# Editing a nanobody against a bacterial carrier domain-containing protein

Target, a bacterial carrier domain-containing protein: MDDIYSNLLIIFSKVLKDENIELLPETTADDINGWDSLTNIRILVTIESEFNIKFNADEVSELKNIGELVENIKNKLN

Starting nanobody, numbered sequentially along its chain: QVQLVESGGGLVQVGGSLRLSCVVSGSVSSFYPMGWYRQAPGKRREMVADITSGGLTLYAGSVKGRFTISRDNAKKTSYLQMNNVKPEDTGVYYCRLRSLASYWGQGTQVTVSS

Here is the predicted structure of the unmutated complex.
């Protein structure tokens, strides 16, 4: 879990061009500057490539925060 | 216990090349990102490069295009290839394992001379 968060931090920092991002389980898009509908697509595609996983639209639309995103990633890596 | 050991530092001429290595030992996941940081005398430690477990790289603007970070997950090793070095690259270079605890190496000195 900790290693997934650590990789996500680098992904978000790269895509959003922001070195000051903090990712906590309760963190939402409203908490992170520059995370909009366009950058969300770029983040998800980058995550898919990084972890070699695929998201479907139903899964993504149900995710409320970073904690749910991390749990979804963890489940796909198993 | 987790240990990070840097090697490859030394004296290098302006415009030259140097390759740093960092080996991680101990019971720790190879899934963590790794990074390189540097500190010049009287300055704050600054990020040089990060690499995710899957190979995504992030560089400081001052080194982009000149330095390349890579990793060998089987060997638990990160490499920093430093090309076209400049006097401002002088400093102590630290390897980092990017867990919440943040493990650091002891540092290796790089000195760029004219």
């Amino acid at each position: 879990m900790d290693d997934i968060y650590s990789n996500l931090l680098i992904i978000f920092s790269k895509v959003l061009k922001d070195e000051n991002i903090e990712l906590l389980p309760e963190t939402t898009a409203d908490d992170i500057n520059g995370w909009d509908s366009l950058t969300n697509i770029r983040i998800l595609v980058t995550i898919e490539s990084e972890f070699n996983i695929k998201f479907n639209a139903d899964e993504v639309s149900e995710l409320k925060n970073i904690g749910e995103l991390v749990e979804n990633i963890k489940n796909k890596l198993n | 216990q987790v240990q990070l050991v840097e090697s490859g530092g030394g004296l290098v001429q302006v415009g030259g090349s140097l390759r740093l290595s960092c080996v991680v030992s101990g019971s720790v996941s190879s899934f963590y990102p790794m990074g390189w940081y540097r500190q010049a005398p009287g300055k704050r430690r600054e990020m040089v490069a990060d690499i995710t477990s899957g190979g995504l790289t992030l560089y400081a603007g001052s080194v982009k295009g000149r330095f390349t970070i890579s990793r060998d997950n089987a060997k638990k090793t990160s490499y920093l290839q430093m090309n076209n070095v400049k006097p401002e690259d002088t400093g102590v270079y630290y390897c980092r394992l990017r867990s919440l605890a943040s493990y650091w190496g002891q540092g290796t000195q790089v000195t760029v001379s004219s």

Every structure and binding outcome here comes from computation, not experiment.

## Mutant 1: p.Leu58Thr/p.Arg98Lys

In the starting design, our first baseline, CDR2 Leu58 rests against target Lys14, and CDR3 Arg98 makes a hydrogen bond involving the backbone with target Ser6. The pair probably leaves the binder holding the target far less tightly. No reliable pose emerges. Both new side chains are shorter and may lose reach, but their effects cannot be separated.

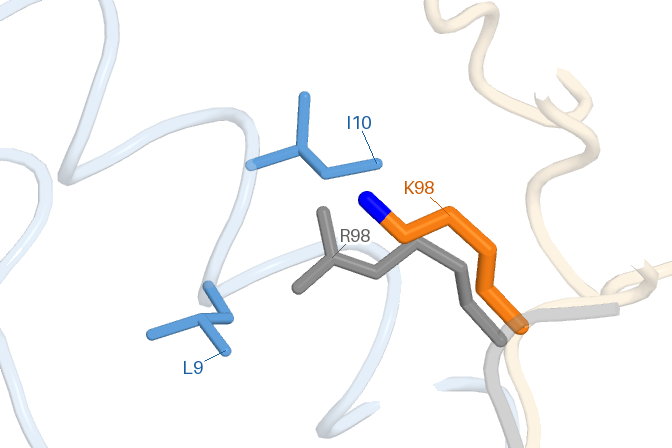
The p.Arg98Lys edit near target Leu9 and Ile10, with the old side chain gray, the new one orange and target residues blue. Each close-up shows one of several predicted models, with close polar atoms joined by dashes; a bond that most other predictions lack is treated as absent in the text.

## Mutant 2: p.Pro33Glu

Pro33, in CDR1, lies against Ser6, Asn7 and Ile10 on a target helix. In the prediction, glutamate appears severely detrimental to binding. The binder finds no convincing placement, plausibly because a carboxylate is costly to bury beside isoleucine.

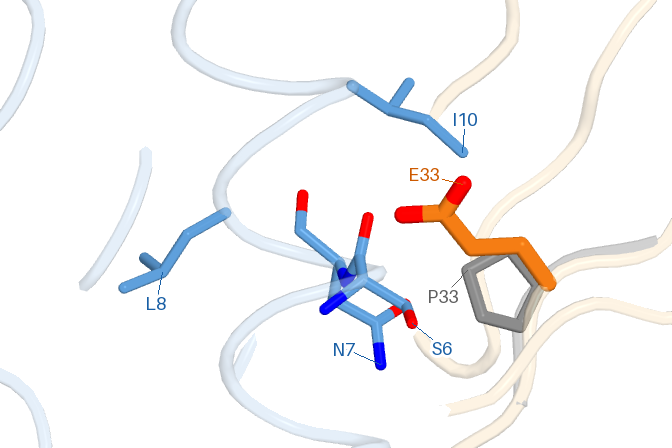
The p.Pro33Glu edit, laid onto the baseline pose, with target Ser6, Asn7 and Ile10.

## Mutant 3: p.Gly55Asp/p.Ser99Asp

Gly55 in CDR2 only grazes target Glu50, as Ser99 in CDR3 does target Asp2 and Ser6. The computed effect on binding is strongly unfavorable. The pose becomes uncertain, and repulsion is a likely cause, since each aspartate is introduced near an acidic target residue.

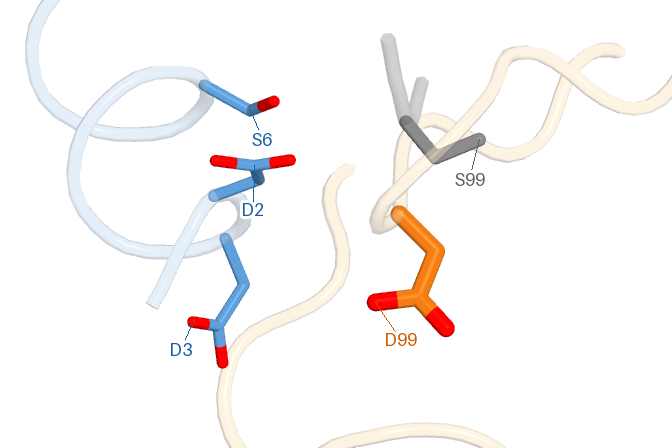
The p.Ser99Asp edit with target Asp2, Asp3 and Ser6.

## Mutant 4: p.Thr52Arg/p.Leu100His

CDR2 Thr52 contacts target Ile10 and Glu50, hydrogen-bonding to the latter, while CDR3 Leu100 meets target Asp2 through packing and a backbone hydrogen bond. The combination is predicted to be very unfavorable for binding. No dependable complex results. Arginine could complement the glutamate but may be too large for threonine's place, and the histidine may also contribute.

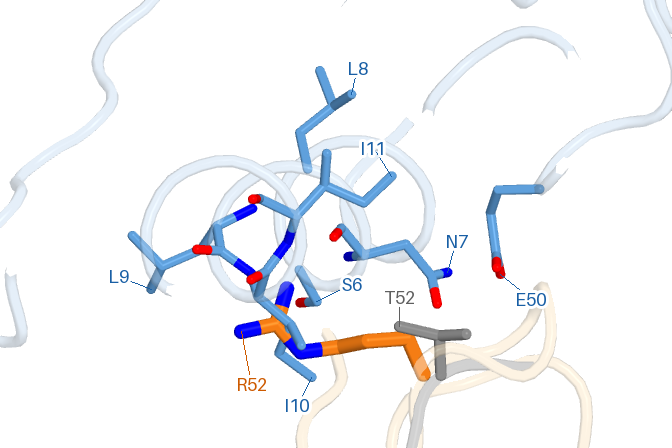
The p.Thr52Arg edit, laid onto the baseline pose, with target Asn7, Ile10 and Glu50.

## Mutant 5: p.Phe31Tyr/p.Leu56Lys

CDR1 Phe31 sits against target Asp3, Phe51 and Leu77, its backbone bonded to target Asn7. CDR2 Leu56 covers target Ile11 and Lys14. With these edits, modelled binding falls sharply. The binder has no well-defined position, perhaps because both bring polar groups to largely hydrophobic contacts, one setting lysine beside lysine.

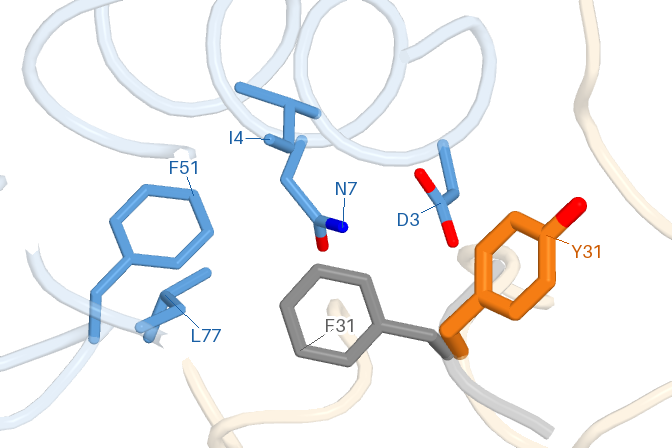
The p.Phe31Tyr edit, laid onto the baseline pose, with target Asp3, Phe51 and Leu77.

## Mutant 6: p.Leu56Asn/p.Arg98Tyr

These edits replace the leucine over target Ile11 and Lys14 and the arginine bonded to target Ser6. Predicted binding is much weaker. Again there is no trustworthy pose. Asparagine would cover the isoleucine poorly and tyrosine removes a positive charge, so either could be responsible.

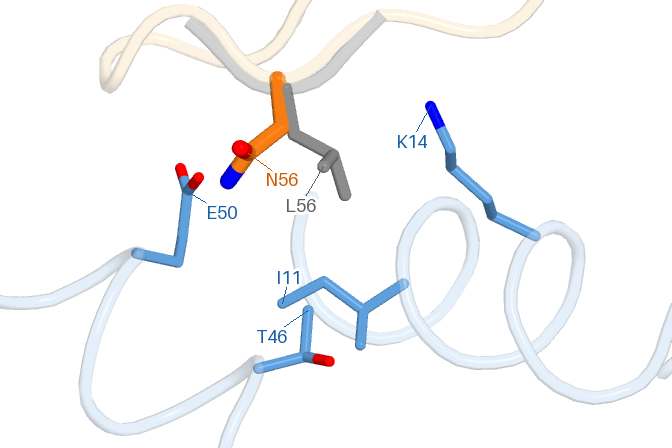
The p.Leu56Asn edit, laid onto the baseline pose, with target Ile11, Lys14 and Glu50.

## Mutant 7: p.Leu58Met/p.Ser99Gly

Leu58 leans on target Lys14, and Ser99 brushes target Asp2 and Ser6. The modelled pair appears detrimental to binding. Met58 lies against target Ser13 and Glu19 instead, while Gly99 keeps the same faint contacts. Packing on target Glu50 passes from Thr52 to Leu56, which adds a backbone hydrogen bond. These exchanges do not clearly explain the decline.

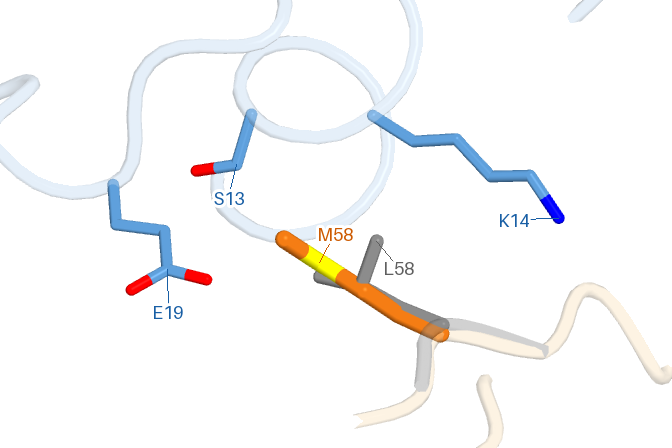
The p.Leu58Met edit with target Ser13, Lys14 and Glu19.

## Mutant 8: p.Tyr59Pro

Tyr59, at the end of CDR2, has no persistent contact with the target. The computed effect on binding is favorable, and this mutant becomes the baseline. Pro59 also stays off the target, but neighboring Leu58 now reaches target Ile10. Proline may restrain the backbone in a shape that presents the leucine better.

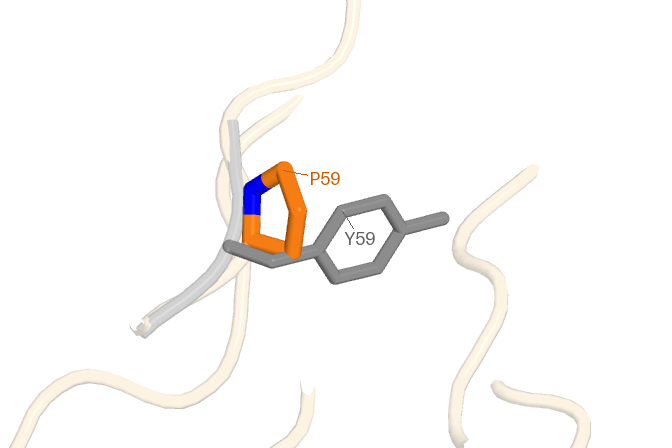
The p.Tyr59Pro edit, with no target residue close enough to draw.

## Mutant 9: p.Phe31Tyr/p.Leu58Ser

Phe31 touches target Asp3, Phe51 and Leu77, and Leu58 now spans target Ile10 and Lys14. This pair is expected to be highly unfavorable for binding. No credible pose remains. Serine would give up hydrophobic packing, and the tyrosine hydroxyl may be awkward to bury, although neither edit is tested alone.

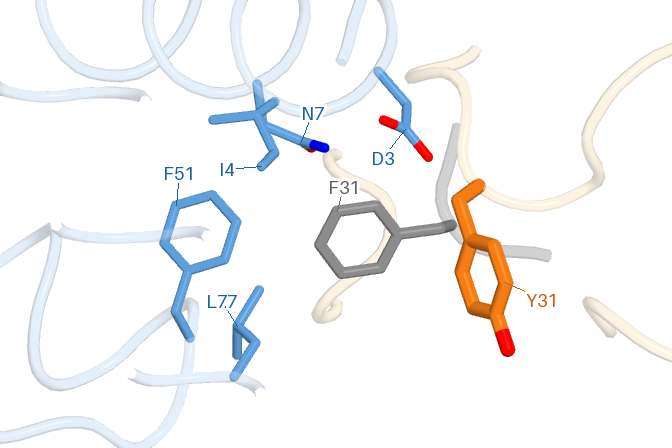
The p.Phe31Tyr edit with target Asp3, Phe51 and Leu77.

## Mutant 10: p.Phe31Leu/p.Pro33Val

Both edits fall in CDR1, where Phe31 meets target Asp3, Phe51 and Leu77, and Pro33 meets target Ser6, Asn7 and Ile10. Predicted binding goes up, and both join the baseline.

Leu31 lets go of target Leu77 but keeps the other contacts, and Val33 retains proline's partners. Ser29 gains a hydrogen bond to target Asp3, and Thr52 packs against target Asn7. Tyr32 loses its packing on target Asp2 and Asp3, and Arg98 its bond to target Ser6. Aliphatic side chains may let the loop settle better while staying hydrophobic, but the credit belongs to the pair.

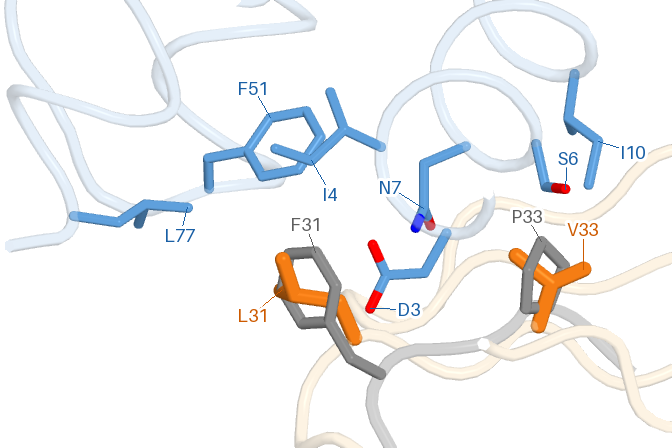
The p.Phe31Leu/p.Pro33Val edits with target Asp3, Ser6, Asn7, Ile10 and Phe51.

## Mutant 11: p.Leu58Tyr/p.Leu100Pro

Leu58 covers target Ile10 and Lys14, while Leu100 now only skims target Met1 and Asp2. The mutant probably binds far less tightly. It adopts a different pose, with Tyr58 on target Ile10 alone and Pro100 on target Leu24. The bulky ring or the constrained CDR3 backbone may be incompatible with the earlier arrangement.

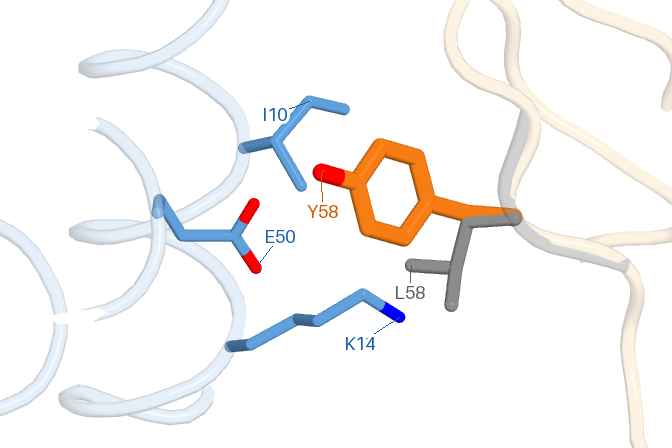
The p.Leu58Tyr edit, with the old binder laid onto the new pose, beside target Ile10, Lys14 and Glu50.

## Mutant 12: p.Leu31Arg/p.Thr52Tyr

Leu31 contacts target Asp3 and Phe51, with a backbone bond to target Asn7. Thr52 fits against target Asn7 and Ile10 and hydrogen-bonds to target Glu50. The edits appear very damaging to modelled binding. The placement is unresolved, possibly because arginine brings charge to the phenylalanine or because tyrosine overfills position 52.

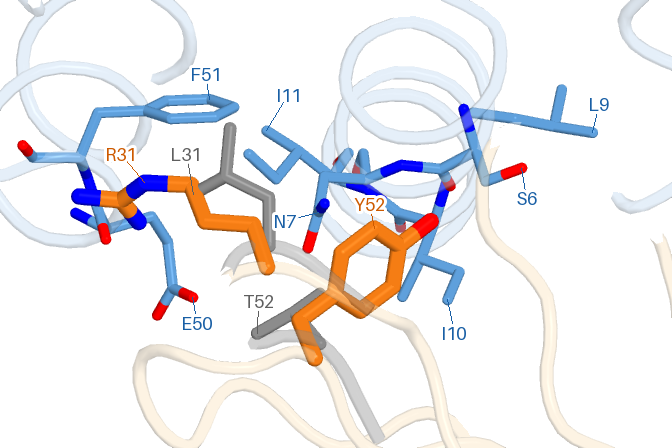
The p.Leu31Arg/p.Thr52Tyr edits, laid onto the baseline pose, with target Asn7, Ile10, Glu50 and Phe51.

## Mutant 13: p.Arg98Met

Arg98 now packs against target Ser6. The computed effect of methionine on binding is strongly unfavorable. Met98 makes only glancing contact with target Asp3 and Ser6, and a new hydrogen bond from Ser99 to target Asp3 does not compensate. Charge may matter on this acidic target, but the lysine mutant also fared badly, albeit with a second edit, so arginine's shape may count too.

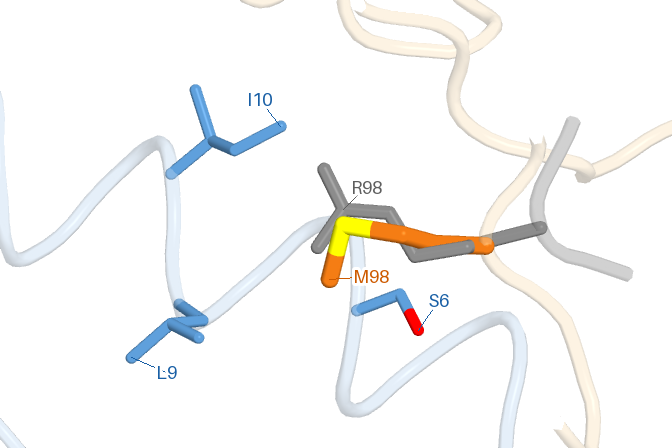
The p.Arg98Met edit with target Ser6, Leu9 and Ile10.

## Mutant 14: p.Leu100Met

Leu100 lightly touches target Met1 and Asp2. Methionine is predicted to be roughly neutral for binding, and the baseline stays. Met100 just grazes target Asp3, suggesting that neither hydrophobic side chain contributes much.

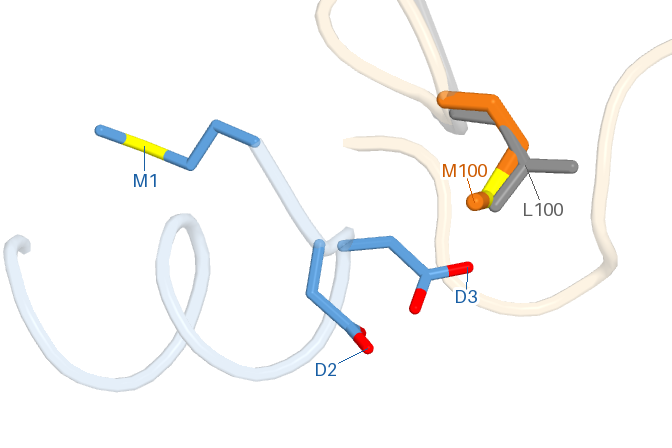
The p.Leu100Met edit with target Met1, Asp2 and Asp3.

## Mutant 15: p.Leu100Gly/p.Ala101Gly

Leu100 sits loosely by target Met1 and Asp2, and its CDR3 neighbor Ala101 has no lasting target contact. Modelled binding rises, and both glycines enter the baseline. Gly100 forms backbone hydrogen bonds with the main chain of target Met1 and with target Asp3. Gly101 stays clear, and Leu31 loses its packing on target Asp3. Together, the glycines may let the loop bring its backbone closer to the target's N-terminus.

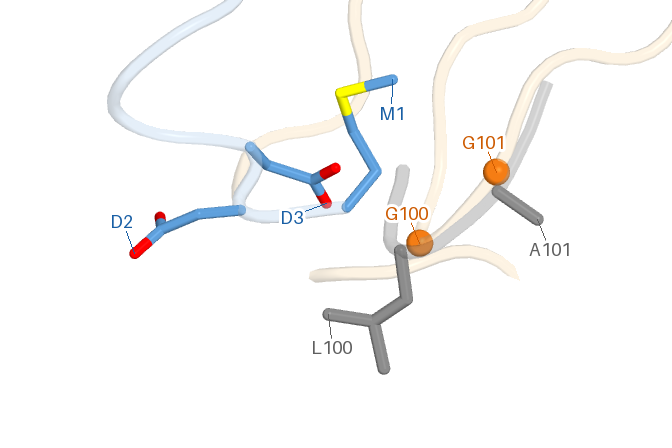
The p.Leu100Gly/p.Ala101Gly edits with target Met1, Asp2 and Asp3.

## Mutant 16: p.Gly54Pro/p.Gly101Tyr

CDR2 Gly54 makes a backbone hydrogen bond to target Glu50, while Gly101 has no stable partner. The pair probably leaves binding far weaker. Pro54 merely packs on target Glu50, Tyr101 makes no steady contact, and Leu31 loses target Phe51. Proline lacks an amide hydrogen, which would explain the missing bond, though tyrosine may also restrict CDR3.

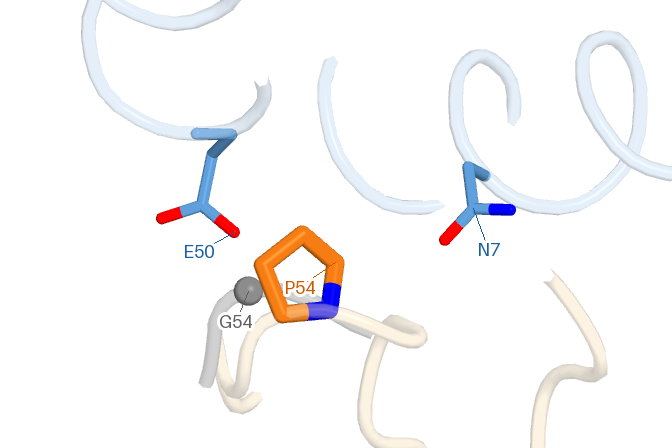
The p.Gly54Pro edit with target Asn7 and Glu50.

## The best design and what the target wants

Mutant 15 is the best design, predicted to bind far better than the start, with a confidently modelled interface. It carries p.Phe31Leu/p.Pro33Val/p.Tyr59Pro/p.Leu100Gly/p.Ala101Gly.

Final sequence: QVQLVESGGGLVQVGGSLRLSCVVSGSVSSLYVMGWYRQAPGKRREMVADITSGGLTLPAGSVKGRFTISRDNAKKTSYLQMNNVKPEDTGVYYCRLRSGGSYWGQGTQVTVSS

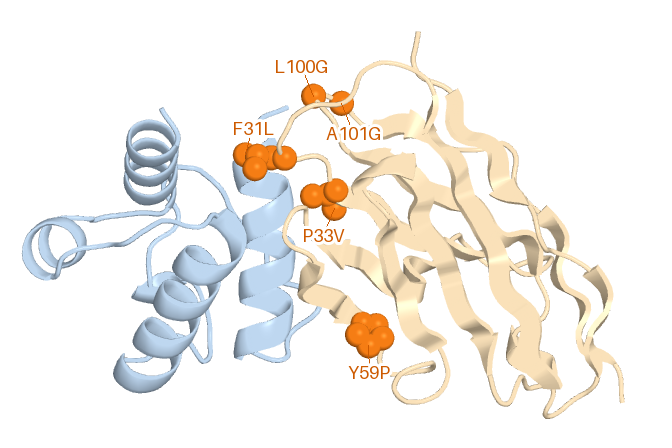
The final complex, with the target pale blue, the binder pale orange and side chains that differ from the start as orange spheres.

The predictions favor moderately sized hydrophobic side chains against the target's helices: Leu31 on target Ile4 and Phe51, Val33 on target Ser6 and Asn7, Leu56 on target Ile11, Lys14 and Glu50, and Leu58 on target Ile10, Ser13 and Lys14. Pro59 seems to help indirectly.

Small residues supply the hydrogen bonds. Thr52 and the Gly54 backbone engage target Glu50, Ser53 engages target Asn7, the Thr57 backbone meets target Lys14, and Ser29 reaches target Asp3. In CDR3, the predictions favor arginine at 98, against target Ser6, and glycines at 100 and 101, with the Gly100 backbone bonding to the target's N-terminus.

They disfavor glutamate at binder position 33 and methionine at 98. On the less direct evidence of paired edits, they also argue against added acids near the target's carboxylates, bulk at 52, polar groups at 31 and 56, replacing Leu58, and proline at 54 or 100.